# Shaping a minibinder for an archaeal FCP1 homology domain-containing protein

Target sequence: MAKIAFDIDGVLARGLDINKLNSGRDTEIYRNLMFDYRCLSLIEDLRRNNEIYIITARCSRYRDVTISWLSKHNLLYDKIFLNYYNDWRMGPRYKAEVIRWENIDVLIDDSPEVIDYVSRYTNCKTILFNGWKRVEKEFEHFFINAGNDNIKIGKRF

Starting binder, 88 residues: MEDEEEEESEFYQKEIELLASILIKKLREMGFTKEAEAIEKGDYSKFKNQSEFFAFAGKAVEEAGELDEEEFLDLAEEAHEEAMKELQ

A model of the two together, with the target as the first chain:
Amino acid sequence: MAKIAFDIDGVLARGLDINKLNSGRDTEIYRNLMFDYRCLSLIEDLRRNNEIYIITARCSRYRDVTISWLSKHNLLYDKIFLNYYNDWRMGPRYKAEVIRWENIDVLIDDSPEVIDYVSRYTNCKTILFNGWKRVEKEFEHFFINAGNDNIKIGKRF
Amino acid sequence: MEDEEEEESEFYQKEIELLASILIKKLREMGFTKEAEAIEKGDYSKFKNQSEFFAFAGKAVEEAGELDEEEFLDLAEEAHEEAMKELQ
Repeated sequence: MAKIAFDIDGVLARGLDINKLNSGRDTEIYRNLMFDYRCLSLIEDLRRNNEIYIITARCSRYRDVTISWLSKHNLLYDKIFLNYYNDWRMGPRYKAEVIRWENIDVLIDDSPEVIDYVSRYTNCKTILFNGWKRVEKEFEHFFINAGNDNIKIGKRF
Repeated sequence: MEDEEEEESEFYQKEIELLASILIKKLREMGFTKEAEAIEKGDYSKFKNQSEFFAFAGKAVEEAGELDEEEFLDLAEEAHEEAMKELQ
């Protein structure tokens, strides 16, 4: 059983234009993002034997719209953490802190800066998001190579 | 008694129909006629949200032909942006 964390923007959500944030209408922007439907089957399979975390640099004041959006698209997860520093530039540090506090085993995130920071300051395995086929291959490799020892990732069945 | 589920379903149904219309048009303009037809044949009344529609559409496109998955996702994102603007 492992703890597997996913970012939202750039991973679960498509179409965020960061240049439009801080307009006073960020709630509406988050409400209307496209959900990347390709993740649903994979995350459902992973959740059978693992805990699914959501860790986002979105400011914590957008908790309600973010939870509502995940529910609208039928994404099931166990815990969610939004950035209480309320400064997206603190995102890498915030995510590393959550990863250490929660003992997160794997992080999927589209930001090279986050991946670099987390891999440097935690023991968490990192996957730089580049499409869901790449993520699926990374987890298939995990299951095959770790099938008898030290496995923290659940079975595929 | 009015069902909140029925009202919410009708609201998402309007979104789905608009998304489908825009996406089908884009596919045809690019010459992906088999893909457009595969989406067009779908029964949209059973989808409860955009993600169910896009999951259906993605599978239909994959089975129908030659459109690369990332190209499909780019078109889907464009269709989604256009639809959300129109619904605002």

The site on this archaeal FCP1 homology domain-containing protein centres on a nonpolar patch, Met34 and Tyr37, covered by the binder's third and fourth helices. Target Arg14 and Arg38 pair with acidic residues of the fourth helix, while target Lys72 and His73 meet the start of the third. All structures and binding outcomes here are computed predictions, not measurements.

Each trial makes replacements in the parent, the best binder so far.

## The fourth helix and its neighbours

What is the predicted binding consequence of His80Lys?

Result: Greatly reduced binding is predicted. In the parent, His80 on the fourth helix rests against target Leu33 and Met34; with lysine, the binder has no reliable placement. A flexible, charged chain may be a poor substitute for a compact ring beside these nonpolar residues. His80 stays.

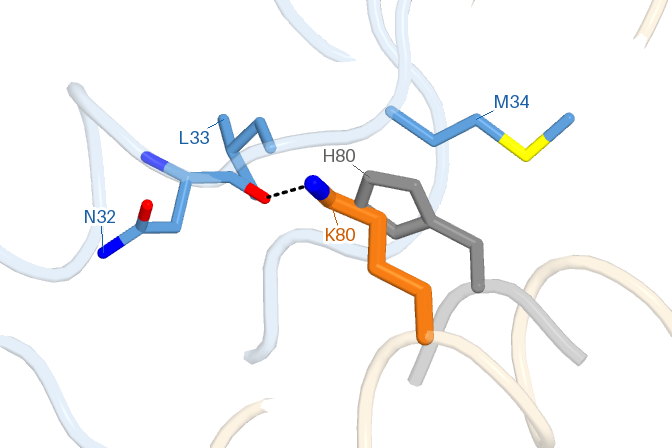
His80Lys beside target Asn32, Leu33 and Met34, with the old side chain gray, the new one orange and target residues blue. Throughout, dashed lines are the polar contacts of just the one model drawn; the description keeps to bonds found in a majority of the models.

Is predicted binding enhanced by Leu73Val?

Result: Yes, it is enhanced in the prediction. Leucine on the fourth helix touches target Tyr37 and Arg38, and valine keeps both while adding Arg14. Binder Glu77 also settles against target Arg14, and binder Gln88 gains a hydrogen bond to target Glu28. The shorter nonpolar side chain may let the helix sit more snugly. This variant becomes the parent.

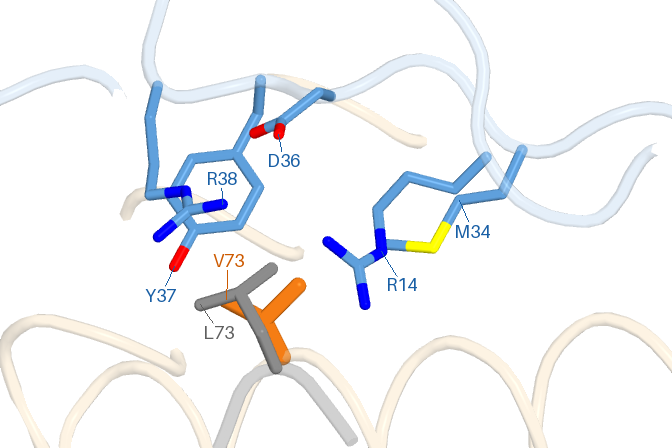
Leu73Val among target Arg14, Tyr37 and Arg38.

Is predicted binding lost with Tyr12Phe, Asn49Leu and His80Arg?

Result: Yes, modelled binding declines sharply. Without its hydroxyl, first-helix residue 12 loses contact with target Lys72, while loop residue 49 remains marginal. Arg80 hydrogen-bonds to the target's Asn32 backbone and keeps Met34 but loses Leu33. Binder Ser51, Met84 and Gln88 lose interactions too. A long cation at 80 is again suspect, though no replacement is isolated. None is kept.

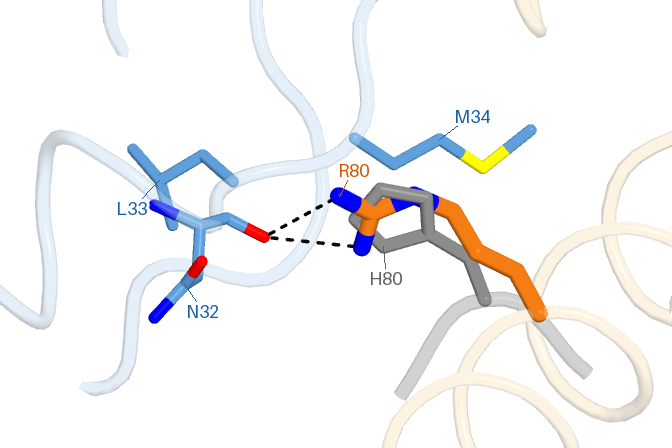
His80Arg near target Asn32, Leu33 and Met34.

Would Glu69Phe be expected to strengthen the binder's grip?

Result: No, the predicted grip is far weaker. Glu69, early in the fourth helix, lies against target Arg38 and forms a salt bridge with it. The variant finds no dependable binding position, probably because a neutral ring cannot replace that charge pairing. Glu69 stays.

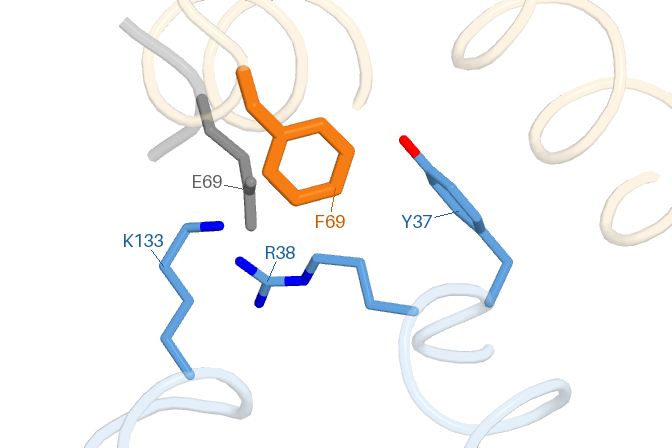
Glu69Phe with target Tyr37, Arg38 and Lys133.

## Around the target's Met34 and Tyr37

Do Ser51Thr and Gln88Ser affect predicted binding?

Result: They don't appear to. At the start of the third helix, Thr51 keeps serine's contact with target Tyr37 and hydrogen bond to target His73 and, with an extra methyl group, also reaches target Phe35 and Leu40. Terminal Ser88 loses the bond to target Glu28. The effects may cancel, or both may be small. The parent stands.

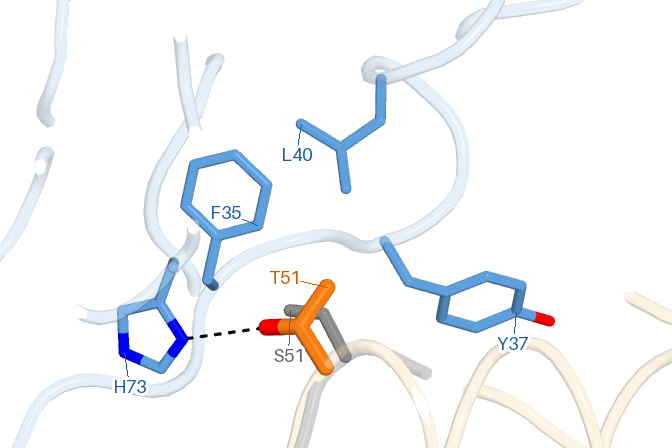
Ser51Thr among target Phe35, Tyr37, Leu40 and His73.

What do Ser51Gln, Glu77Tyr and His80Met mean for predicted binding?

Result: Computed binding is greatly reduced. No trustworthy pose emerges. In the parent, Ser51 hydrogen-bonds to target His73, Glu77 pairs with target Arg14 and bonds to the target's Gly15 backbone, and His80 covers target Leu33 and Met34. Disturbing these together plausibly costs too much, but the blame cannot be divided. All are discarded.

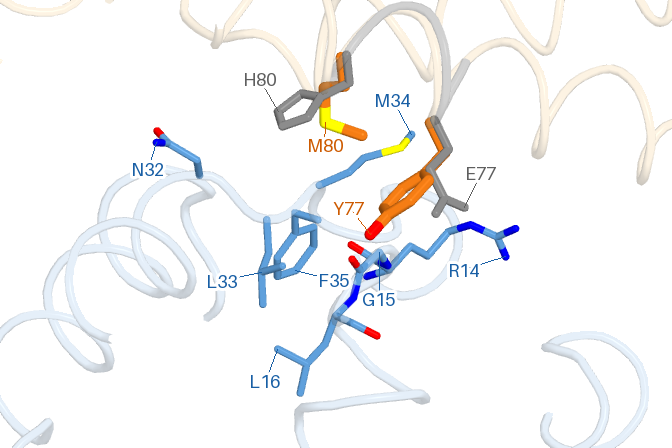
Glu77Tyr and His80Met, laid onto the parent's pose, near target Arg14, Gly15, Leu33 and Met34.

Is predicted binding enhanced by Gln50Ser, Ser51Thr and Gln88Ser?

Result: Yes, modelled binding is enhanced. Ser50 only grazes target His73, where glutamine rested. Thr51 lies against target Phe35, Tyr37 and His73 and keeps its hydrogen bond, while Ser88 hardly reaches target Glu28. Binder His80 gains a bond to the target's Asn32 backbone.

Only Gln50Ser separates this trial from the earlier Ser51Thr and Gln88Ser pair, so it makes the difference in this background. Its own reduced contact does not explain why. All three replacements enter the parent.

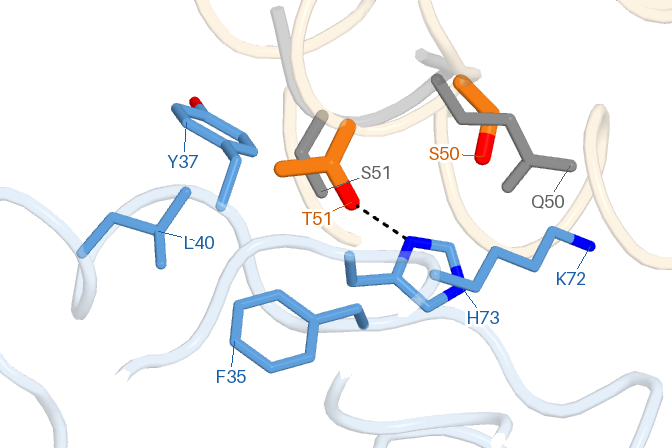
Gln50Ser and Ser51Thr beside target Phe35, Tyr37, Lys72 and His73.

Is predicted binding lost with Glu15Gln and Phe54Arg?

Result: Yes, it declines steeply in the prediction. First-helix residue 15 gives up only a faint contact with target Lys72. On the third helix, Phe54 spans target Met34 and Tyr37; arginine keeps Tyr37 and bonds to the target's Phe35 backbone, but leaves Met34. Binder Glu77 and His80 also lose hydrogen bonds. Putting charge on the nonpolar patch is the likelier cause, though it is not tested alone. Neither replacement is kept.

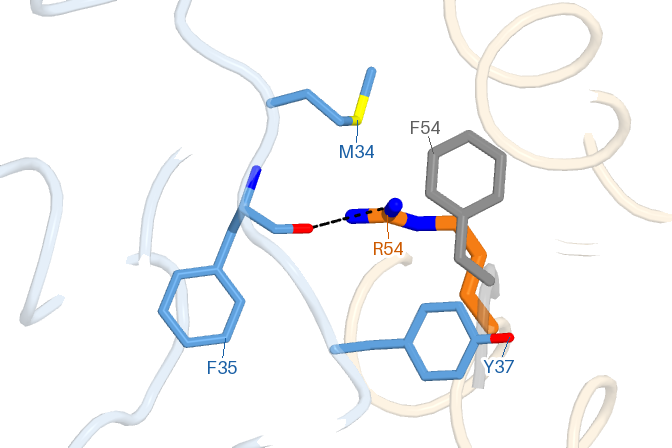
Phe54Arg with target Met34, Phe35 and Tyr37.

Would Ala55Ile and His80Asn be expected to strengthen the grip?

Result: Yes, predicted binding strengthens. Third-helix Ile55 touches target Tyr37 as alanine did, but offers more nonpolar surface. Compact, neutral Asn80 retains the bond to the target's Asn32 backbone and still rests on Met34, while losing the Met34 backbone bond and the Leu33 contact. Binder Asn49 gains a bond to target Asn74, and binder Glu77 loses its bond to target Gly15. Either replacement could be responsible, and both join the parent.

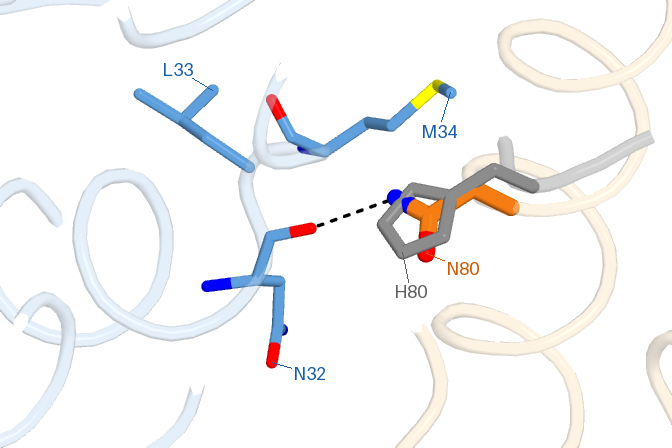
His80Asn beside target Asn32, Leu33 and Met34.

## The charged rim and outer surface

Does Glu70Asp affect predicted binding?

Result: It doesn't appear to. Either acid at this fourth-helix position forms a salt bridge with target Arg38, suggesting that side-chain length matters little here. The parent keeps Glu70.

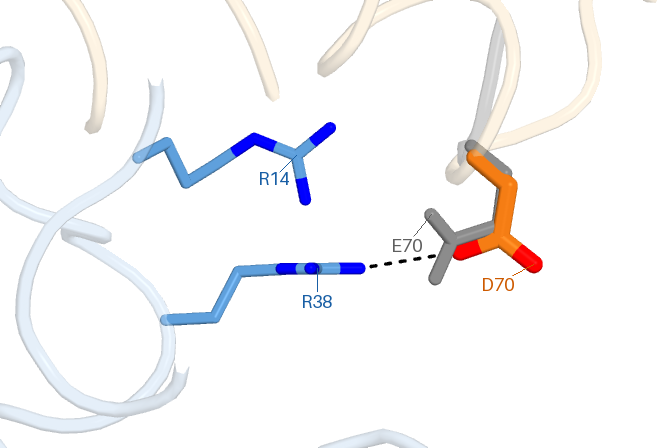
Glu70Asp near target Arg14 and Arg38.

What is the predicted consequence of Glu5Lys, Ser9Gln and Met30Lys?

Result: Modelled binding is essentially unaltered. These first-helix positions make no lasting contact with the target before or after, which probably explains why even a charge reversal passes unnoticed. The parent stands.

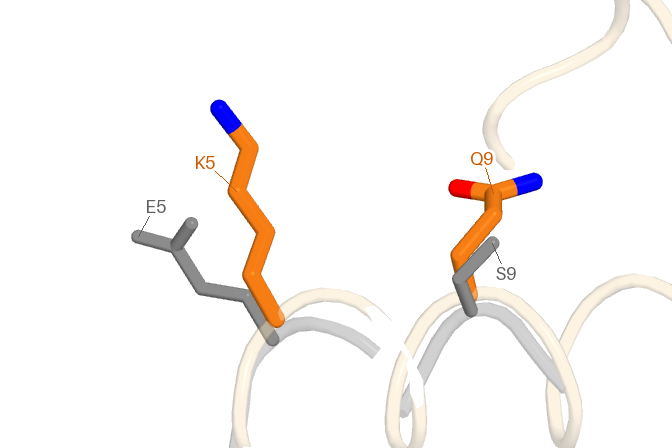
Glu5Lys and Ser9Gln, with no target residue near enough to draw.

## The third helix and its surroundings

Is predicted binding enhanced by Gly58Ala and Glu63Lys?

Result: No, computed binding is about the same. On the third helix, the new methyl at 58 turns a glancing touch on target Tyr37 into packing, while residue 63 stays out of contact. Binder Glu77 regains its bond to target Gly15. Added contacts need not improve a design, and neither replacement is kept.

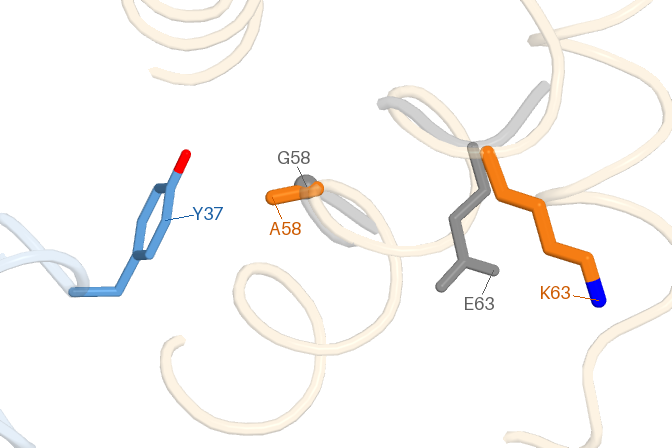
Gly58Ala and Glu63Lys with target Tyr37.

Is predicted binding lost with Phe32Tyr?

Result: No, it is preserved in the prediction. Neither ring at this binder loop position steadily engages the target, so the added hydroxyl presumably has little to offer. The parent keeps Phe32.

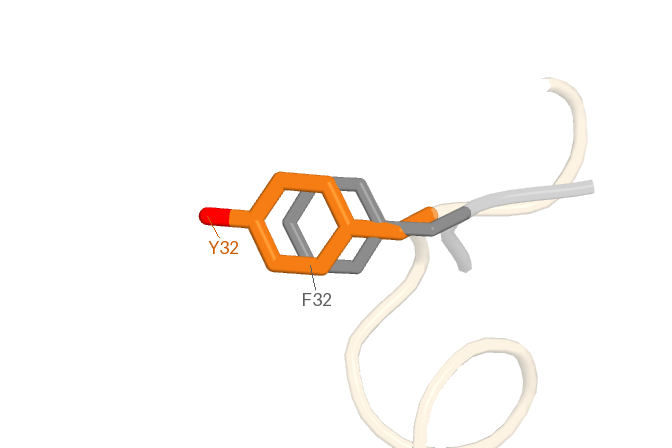
Phe32Tyr, with no target residue within drawing range.

Would Thr51Gly and Ala76Phe be expected to strengthen the grip?

Result: No, the modelled grip weakens greatly. The binder has no convincing placement. Glycine removes the side chain that touches target Phe35 and Tyr37 and bonds to target His73. Phenylalanine adds bulk where fourth-helix Ala76 meets target Met34. Lost anchoring, crowding or both could be responsible. Both replacements are dropped.

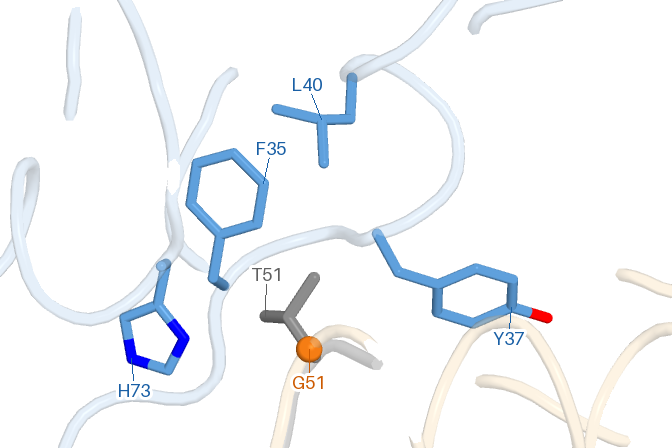
Thr51Gly, laid onto the parent's pose, among target Phe35, Tyr37, Leu40 and His73.

Do Lys26Arg, Gly58Ala and Glu63Lys affect predicted binding?

Result: They don't seem to. Ala58 again rests on target Tyr37, and residue 63 again finds no partner. First-helix residue 26 keeps its positive charge and has no stable target contact in either form. The parent is unchanged.

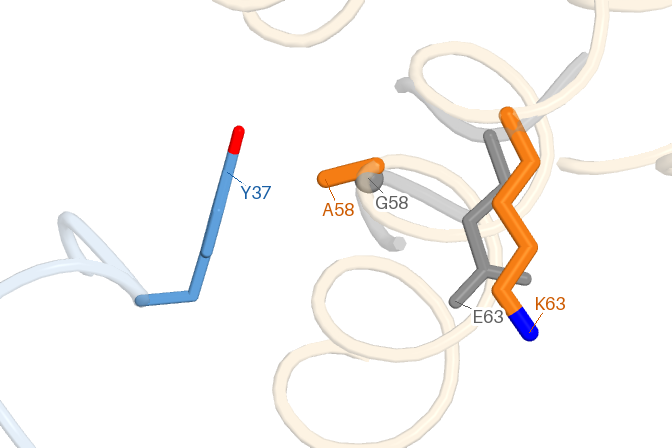
Gly58Ala and Glu63Lys shown with target Tyr37.

## The whole interface

The best design carries Gln50Ser, Ser51Thr, Ala55Ile, Leu73Val, His80Asn and Gln88Ser. It is predicted to bind far better than the starting binder, with a confidently modelled interface.

Final sequence: MEDEEEEESEFYQKEIELLASILIKKLREMGFTKEAEAIEKGDYSKFKNSTEFFIFAGKAVEEAGELDEEEFVDLAEEANEEAMKELS

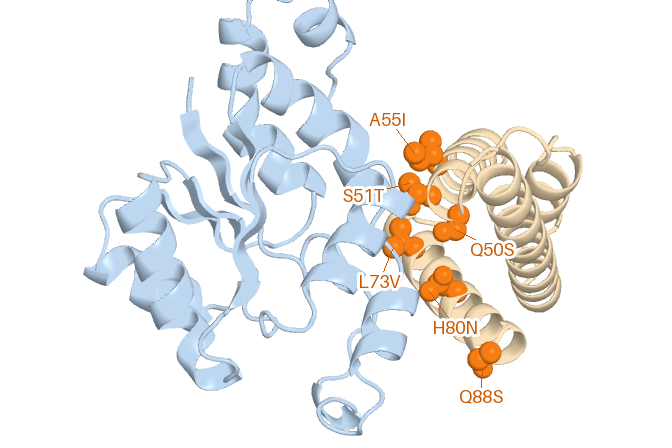
The final complex, with the target pale blue, the binder pale orange and side chains that differ from the start as orange spheres.

The predictions favor nonpolar cover for target Met34 and Tyr37, supplied by binder Phe54, Ile55, Phe72, Val73 and Ala76, with valine preferred to leucine at 73. Acids border this core: binder Glu69 and either acid at 70 face target Arg38, while binder Asp74 and Glu77 face target Arg14. Compact polar residues suit the edges, with binder Ser50 and Thr51 near target His73, and binder Asn80 at the target's Asn32 backbone.

The predictions argue most directly against lysine at binder position 80 and phenylalanine in place of Glu69. Combined trials also suggest avoiding other long side chains at 80, arginine at 54, bulky rings at 76 or 77, and loss of the hydroxyl at 51.